# Shaping a nanobody against thiamine phosphate pyrophosphorylase

The target is thiamine phosphate pyrophosphorylase, a vitamin B1 biosynthesis enzyme from Acidomonas methanolica. The site spans two helical stretches and a short loop.

Target sequence: MSDPELYFVLPPSFDPVRHMSVLREALELGRPTALRLAVTEEAAARTQATALQHVLRAQDIALILTNLPALARQLDCDGVQLDATSPLLATARKALGEDRQLGIACPPTRDAAMSAGEAGADYIALPPEGADVVRWWGEMMELPTVADPLSTSAEARAMAGAGVDFLTLRIDCTAPDQMRAQIRDWADLRPGRPASARPA

Starting nanobody: EVQLVESGGGLVQPGGSLRLSCAASGFTVSTNIMAWFRQAPGKEREFVAESYPDGRTFYGASVVGRFTMSRDDSKNTVYLQMNSLRAEDTAVYYCAALLLEPGEGFVEYWGQGTLVTVSS

In silico complex, binder last:
Amino acid sequence: MSDPELYFVLPPSFDPVRHMSVLREALELGRPTALRLAVTEEAAARTQATALQHVLRAQDIALILTNLPALARQLDCDGVQLDATSPLLATARKALGEDRQLGIACPPTRDAAMSAGEAGADYIALPPEGADVVRWWGEMMELPTVADPLSTSAEARAMAGAGVDFLTLRIDCTAPDQMRAQIRDWADLRPGRPASARPA
Amino acid sequence: EVQLVESGGGLVQPGGSLRLSCAASGFTVSTNIMAWFRQAPGKEREFVAESYPDGRTFYGASVVGRFTMSRDDSKNTVYLQMNSLRAEDTAVYYCAALLLEPGEGFVEYWGQGTLVTVSS
Repeated sequence: MSDPELYFVLPPSFDPVRHMSVLREALELGRPTALRLAVTEEAAARTQATALQHVLRAQDIALILTNLPALARQLDCDGVQLDATSPLLATARKALGEDRQLGIACPPTRDAAMSAGEAGADYIALPPEGADVVRWWGEMMELPTVADPLSTSAEARAMAGAGVDFLTLRIDCTAPDQMRAQIRDWADLRPGRPASARPA
Repeated sequence: EVQLVESGGGLVQPGGSLRLSCAASGFTVSTNIMAWFRQAPGKEREFVAESYPDGRTFYGASVVGRFTMSRDDSKNTVYLQMNSLRAEDTAVYYCAALLLEPGEGFVEYWGQGTLVTVSS
């Protein structure tokens, strides 16, 4: 069982110029493998994506949009996440292309996870109530799982214990002290970390 | 028209100090990311410092503790205060601005550079 990776989520209010310095610190501390823009308004998503693309590519971090598969293709982003109930799901692969990641956020049931896989997902996202589904999925399937959304360390710990491949962390660049603490907490949940990293 | 004009370079003794200035026009320094780079003869351009609108600054490992970047928003100018100068600090120093352009992301604008020579 490999350690979970970190997956950052930026809020719709993220301002690339005002918040870039804090984001760069967050990327250095957390070393995520993916970052998703939660914004779904196309003009704002375009602004955030084009501002971040170079920085993320330089660090080998996948850039994922929310609910905007055509824009993700147009801007050569790494992928898109859709809700399992999204009307865009039926045409998402065609709009996105075969080479980009399609994430599907689904309800925490085995049936919903299976349906997402059959719909052509490259990863499924499950809420913390789905820890049992994550554990079952890891025994049966090779597609990665993402714990999303996560609000507390207890939720993150439960999903890590279930064997989830990615832990999401919502990054609030307007509260840098809280952000640092959360990144350290999530980083401590990676099972391969040295025991000496924890203070008493 | 975006322009960056460096000044303040010159000859200085080891252990000495020098302050570089970069006057900006065509955009507002206070709301944009600003940076200093340097290039020594025969070497690649090296990151020196960057300053963000939120007031944070970051420094290259070779200069941290010795150099300080600052802004004067009323003069639309950034500065690089260089203390405890060493021979290896000899380089052409460039001011840079990273401007967010709709649809293109951050675009880099560069000054022409100012020479700093550290020599006895």

Numbering runs sequentially along each chain, not by an antibody scheme. All structures are computed, as is every verdict on binding; nothing is measured.

Initially, the nanobody's CDR2 sits around target Met20, Ser21 and Arg24, while CDR3 lies against target Pro16, Val17 and Ala51. Edits are always in the nanobody, and each variant is compared with the parent sequence, the best design so far.

## Tyr52 to Arg, Gly103 to Val, Glu104 to Gln

What follows from one CDR2 edit and two in CDR3?

Result: A large predicted loss, with no reliable pose. In the parent, Tyr52 rests on target Met20 and Ser21 and hydrogen-bonds to Arg24, while positions 103 and 104 only graze target Thr50. Arginine might repel target Arg24, but the edits cannot be separated.

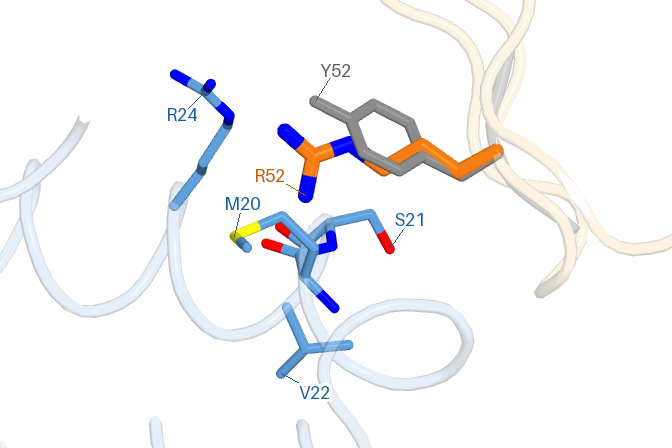
Tyr52 to Arg, laid onto the parent's pose near target Met20, Ser21 and Arg24, with the old side chain gray, the new one orange and target residues blue. Each close-up shows one of several predicted models, with close polar atoms joined by dashes; some don't hold up in repeat predictions, and the text doesn't count them.

## Pro53 to Tyr, Phe58 to Leu, Leu100 to Phe

How does the design fare with two rings added and one removed?

Result: It falls far behind in the prediction and cannot be placed confidently. The parent's Pro53 brushes target Val17, Phe58 covers target Ser21, and Leu100 fits against target Pro16, Val17 and Ala51. Crowding near Val17 is one possible cause.

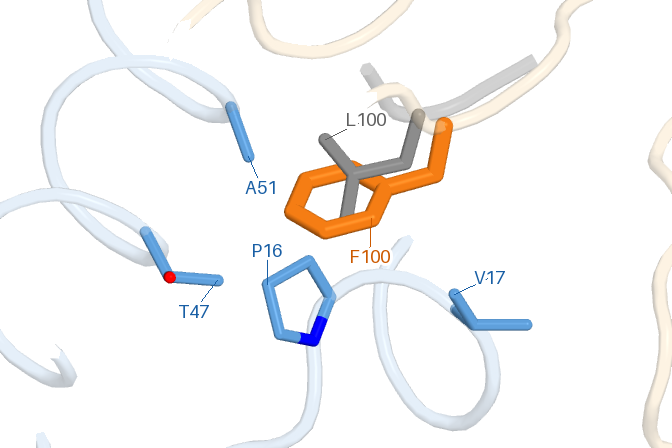
Leu100 to Phe, with target Pro16, Val17, Thr47 and Ala51.

## Glu50 to Trp

What does a bulky ring do at this CDR2 position?

Result: The edit is predicted to weaken binding sharply, and no dependable pose emerges. Glu50 only skims target Arg24. Tryptophan removes a complementary charge and may be too large for the space.

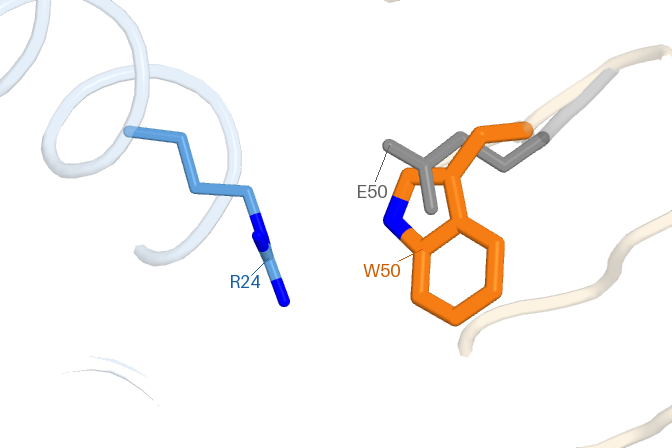
Glu50 to Trp, laid onto the parent's pose beside target Arg24.

## Leu99 to Val

Does shortening this CDR3 side chain matter?

Result: The edit is predicted to boost binding and is carried forward. Neither residue steadily touches the target, but the pose shifts. Tyr52 and Phe58 now pack against target Arg24, and Phe106 reaches target Thr47. Arg56 leaves target Val22, and Leu100 leaves target Pro16 and Val17. The shorter, branched valine may act indirectly by reshaping the loop.

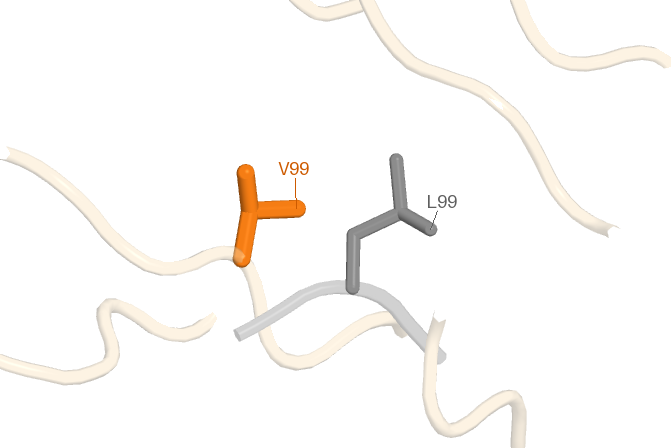
Leu99 to Val, with no target residue near enough to draw.

## Arg56 to Gly, Glu104 to His, Gly105 to Pro

What happens when CDR2 gains a glycine and CDR3 trades one for proline?

Result: The variant underperforms heavily in silico, with no trustworthy pose. The parent's Arg56 lies on target Ser21 and forms a salt bridge with target Glu25. Glu104 and Gly105 lightly touch the helix bearing target Arg46 and Thr50. Proline could distort CDR3, though no edit is isolated here.

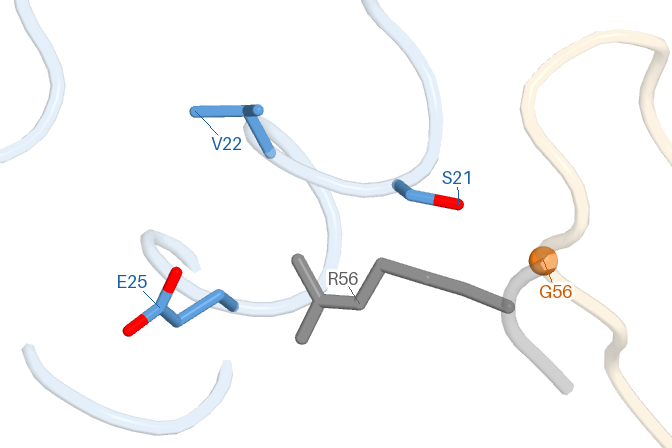
Arg56 to Gly, with target Ser21, Val22 and Glu25.

## Phe58 to Leu

How does leucine compare with this CDR2 ring?

Result: It is predicted to diminish binding. Phe58 spans target Ser21 and Arg24, whereas leucine keeps only Arg24, and the nanobody's Tyr52 also stops packing on that arginine. A broad, flat ring seems to cover this surface better.

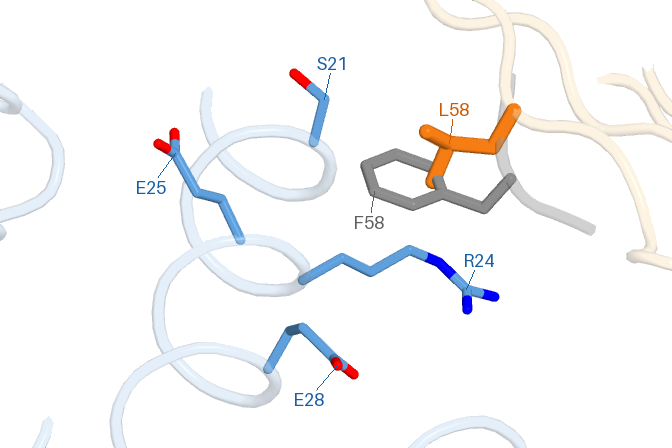
Phe58 to Leu, with target Ser21, Arg24, Glu25 and Glu28.

## Arg56 to Gly

What does this edit do alone?

Result: It comes out ahead in the prediction and joins Val99 in the parent sequence. The salt bridge to target Glu25 disappears, and the glycine backbone hydrogen-bonds to target Ser21. Nearby Asp54 gains packing on target Arg18 and a hydrogen bond to the target Met20 backbone, while Glu50 meets target His54. Ile33 loses target Met20, and Tyr52 loses target Ser21.

A closer fit of CDR2 apparently outweighs the salt bridge. The earlier triple's loss therefore probably involves its CDR3 edits.

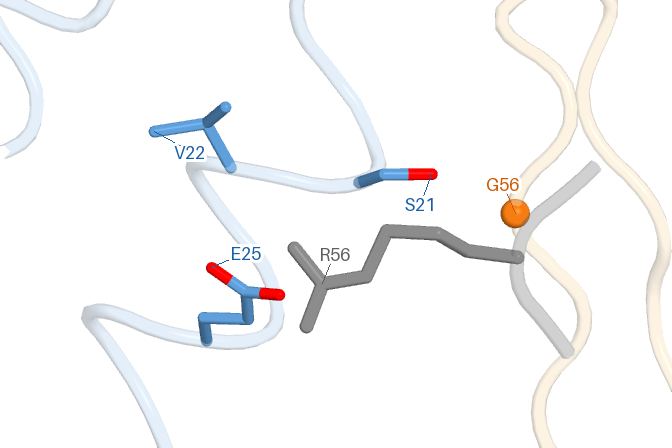
Arg56 to Gly, beside target Ser21, Val22 and Glu25.

## Gly103 to Val

What is the effect of adding a branched side chain here in CDR3?

Result: Predicted binding is about unchanged, and the parent stays. Both residues merely graze target Arg46, so this position appears to have room for valine but little to gain from it.

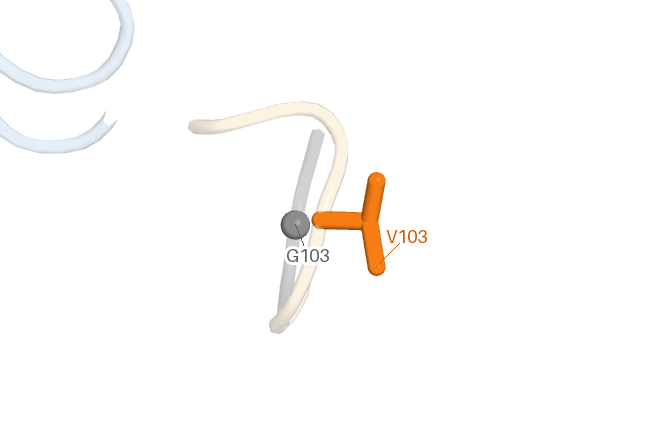
Gly103 to Val, with no target residue close enough to show.

## Gly56 to Asn, Val99 to Ile, Glu104 to Leu

How do an amide in CDR2 and two aliphatic residues in CDR3 combine?

Result: They give a large predicted loss. Asn56 packs on and hydrogen-bonds to target Ser21, and Phe106 gains target Val17. However, Asp54 loses its packing on target Arg18 and its hydrogen bonds to the target Met20 and Ser21 backbones. Position 99 still has no steady contact and position 104 remains peripheral, which points tentatively to CDR2.

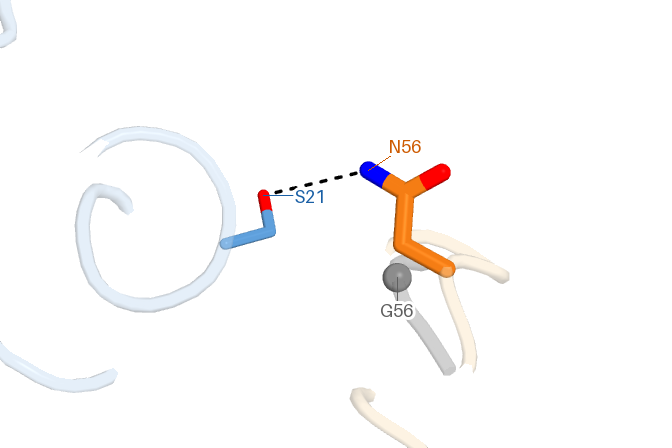
Gly56 to Asn, with target Ser21.

## Val107 to Lys

Does a positive charge at this CDR3 position make a difference?

Result: The variant comes out roughly level in the prediction and is not kept. Neither valine nor lysine makes lasting contact with the target, which probably explains the tolerance.

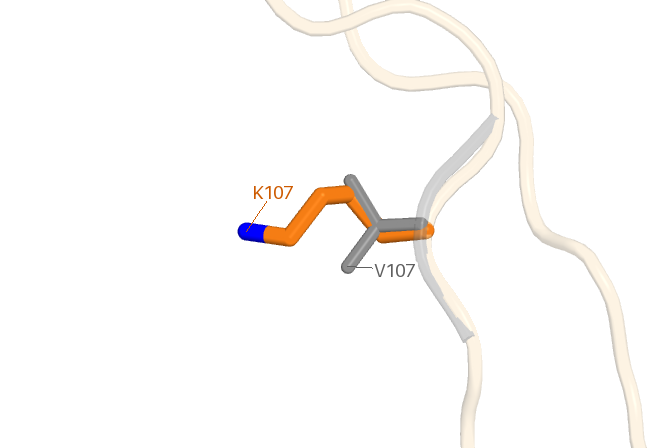
Val107 to Lys, with no target residue within drawing range.

## Ile33 to Asn

What does a polar side chain do at this CDR1 position?

Result: It is predicted to diminish binding greatly. Ile33 just brushes target Ala51, and asparagine just brushes target Met20, but CDR2 suffers. Asp54 loses target Arg18 and the Met20 backbone, and Gly56 loses its bond to target Ser21. Isoleucine's nonpolar bulk may support neighbouring contacts.

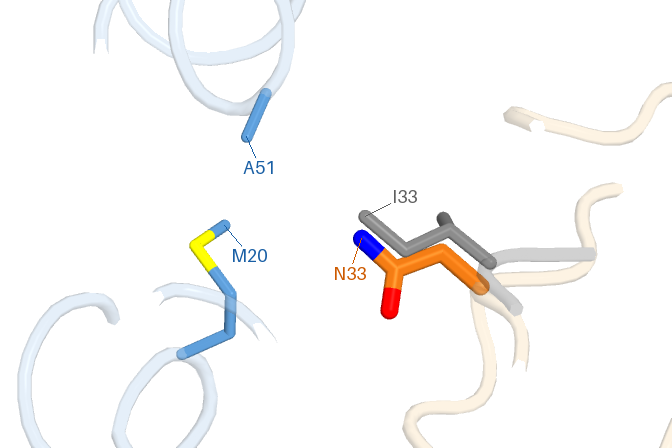
Ile33 to Asn, with target Met20 and Ala51.

## Phe106 to Asn

How does a small amide compare with this CDR3 ring?

Result: The variant falls far behind in the prediction, without a credible pose. Phe106 lies across target Pro16, Thr47, Thr50 and Ala51, and its backbone hydrogen-bonds to Thr50. Asparagine is probably too small and polar to cover those ring and methyl carbons.

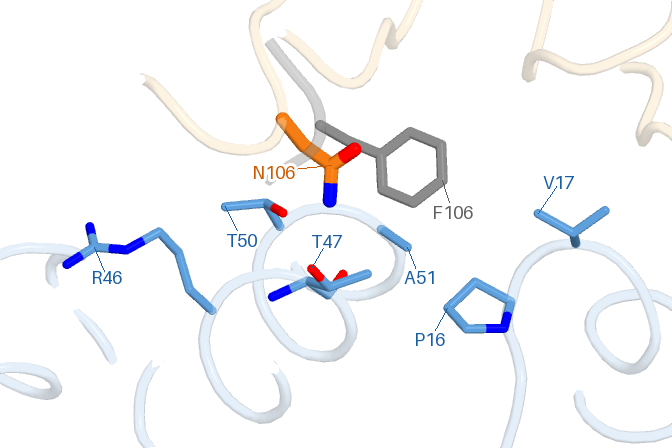
Phe106 to Asn, laid onto the parent's pose near target Pro16, Thr47, Thr50 and Ala51.

## Gly56 to Asn

What does asparagine do here without the CDR3 edits?

Result: It is predicted to weaken binding severely. Asn56 again packs on and bonds to target Ser21, and Asp54 again loses target Arg18 and both bonds to the target backbone. This edit suffices for a large loss. Since glycine also beats arginine, a side chain here probably obstructs the loop's closest fit.

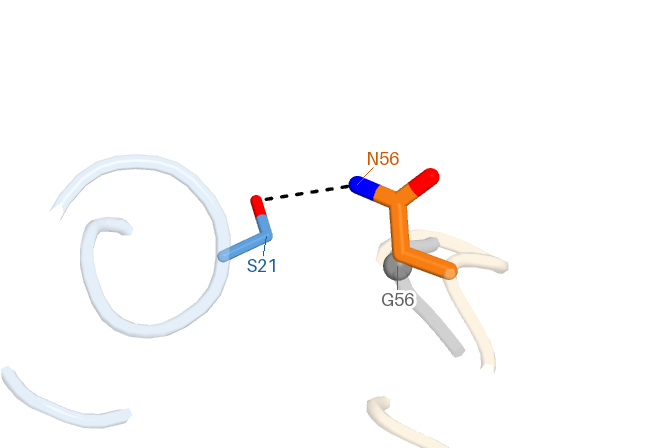
Gly56 to Asn, beside target Ser21.

## Phe58 to Gly

What happens when this side chain is removed entirely?

Result: A large predicted loss follows. Packing on target Ser21 and Arg24 dwindles to a faint touch on Arg24. Unlike position 56, position 58 seems to need its side chain to fill the interface.

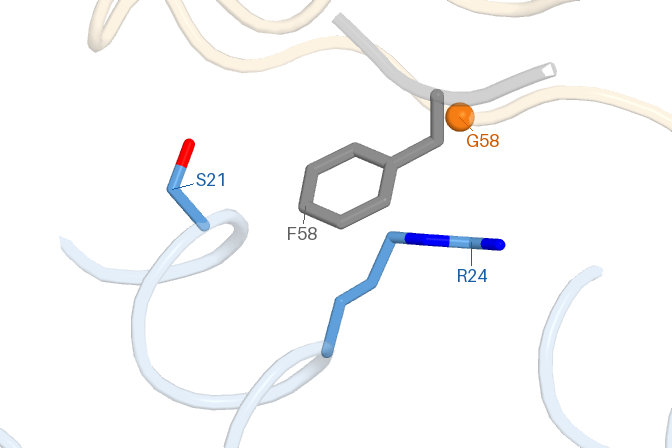
Phe58 to Gly, with target Ser21 and Arg24.

## Tyr52 to Phe, Glu101 to Arg, Phe106 to Tyr

What comes of exchanging two aromatic residues and reversing a CDR3 charge?

Result: The variant outperforms the parent in silico, and all three edits are carried forward. Position 52 gives up its packing and hydrogen bond with target Arg24, keeps target Met20, and gains target Ala51 and Val55, a nonpolar patch suited to phenylalanine. Tyr106 keeps the contacts with target Thr47, Thr50 and Ala51 but leaves Pro16. Position 101 has no steady contact either way.

Ile33 now packs on target Ala51, and framework Phe37 and Phe47 meet target His54. Glu50 loses its contacts with that histidine and its salt bridge to target Arg24. More nonpolar packing may explain the gain, but this variant cannot divide the credit.

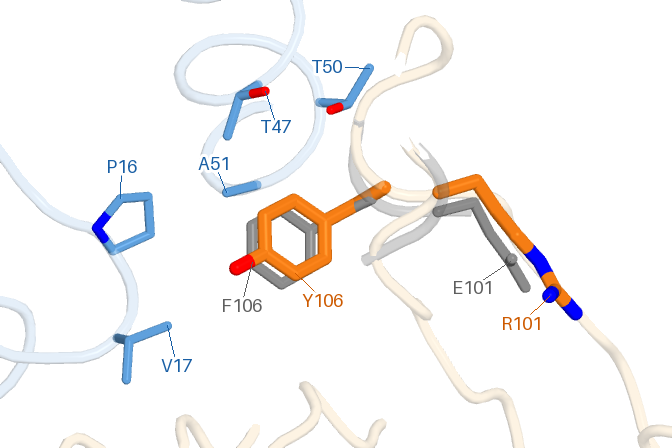
Phe106 to Tyr and Glu101 to Arg, with target Pro16, Val17, Thr47, Thr50 and Ala51.

## Phe58 to Leu

How does leucine fare in the rearranged interface?

Result: It underperforms by a wide margin in silico. Phe58 now bridges target Met20, Arg24 and Val55, and leucine retains only Arg24. Phe47 also loses target Ala58, Glu50 loses target Val55, and Phe52 loses target Ala51. The ring appears to brace the surrounding packing.

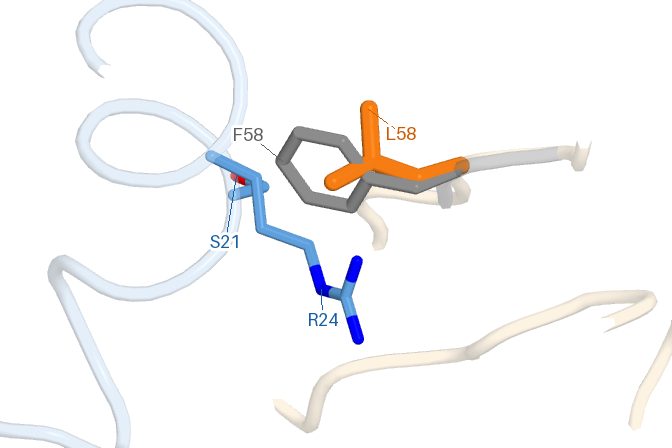
Phe58 to Leu near target Ser21 and Arg24, with the old binder laid onto the new pose.

## Tyr106 to Phe

What difference does this hydroxyl make?

Result: Removing it brings a large predicted loss. Phenylalanine keeps tyrosine's contacts and adds target Pro16. Elsewhere, Asp54 loses a backbone-to-backbone hydrogen bond with target Val17, and Glu108 loses its bond to target His54. Tyrosine matters in this parent, although its own contacts do not explain why.

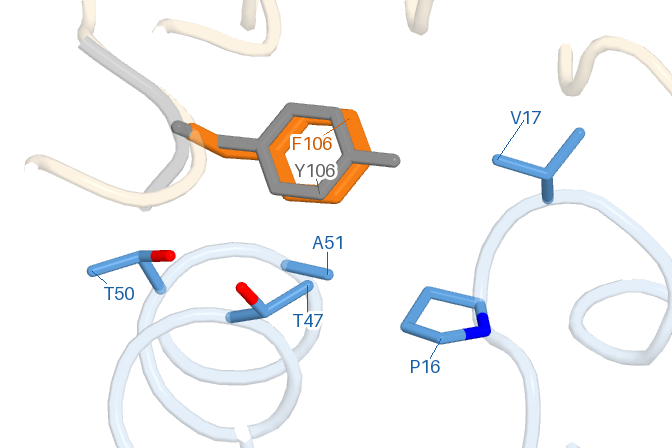
Tyr106 to Phe, with target Pro16, Val17, Thr47, Thr50 and Ala51.

## Ile33 to Ala

How does a smaller nonpolar residue fare in CDR1?

Result: It is predicted to weaken binding greatly. Position 33 loses target Ala51, Phe37 and Phe47 lose target His54, and Phe47 loses target Ala58. Glu50 and Phe52 regain target Arg24 and Tyr106 reaches target Pro16, without making up the difference. Together with the asparagine result, this suggests that both size and nonpolar character count.

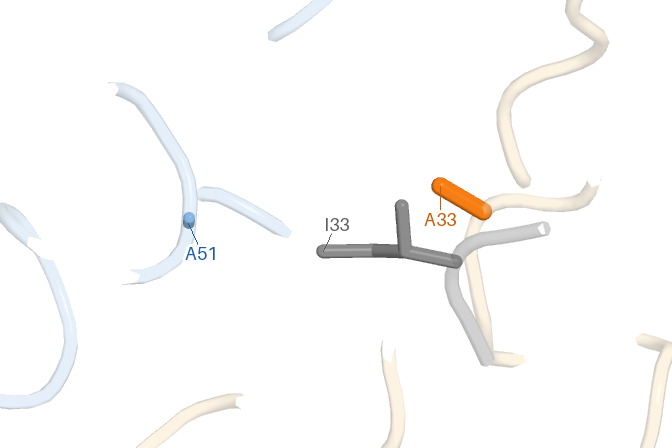
Ile33 to Ala, with target Ala51.

## What this target wants

The best design carries Tyr52 to Phe, Arg56 to Gly, Leu99 to Val, Glu101 to Arg and Phe106 to Tyr. It comes out far ahead of the start in the prediction, with a confidently modelled interface.

Final nanobody: EVQLVESGGGLVQPGGSLRLSCAASGFTVSTNIMAWFRQAPGKEREFVAESFPDGGTFYGASVVGRFTMSRDDSKNTVYLQMNSLRAEDTAVYYCAALVLRPGEGYVEYWGQGTLVTVSS

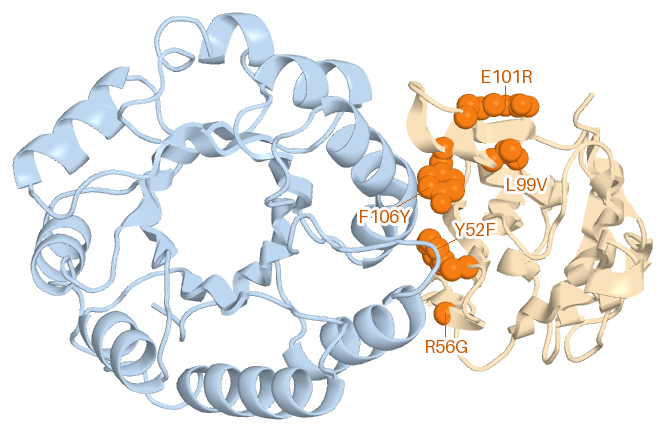
The final complex, with the target pale blue, the nanobody pale orange and side chains that differ from the start as orange spheres.

The predictions favor broad nonpolar coverage of target Met20, Ala51 and Val55, supplied by the nanobody's Ile33, Phe52 and Phe58. Position 33 prefers nonpolar bulk and position 58 an aromatic ring, while Phe52 is supported only as part of a combination. Tyrosine is favored at 106, across target Thr47, Thr50 and Ala51. Framework Phe37 and Phe47, with CDR3 Leu98 and Glu108, engage target His54.

They also favor glycine at 56, which appears to let Asp54 hydrogen-bond closely along target Val17 to Ser21, and valine over leucine at 99. Positions 103 and 107 tolerate the edits tried. The choices to avoid, by these predictions, are tryptophan at 50, arginine or asparagine at 56, and smaller side chains at 33, 58 or 106.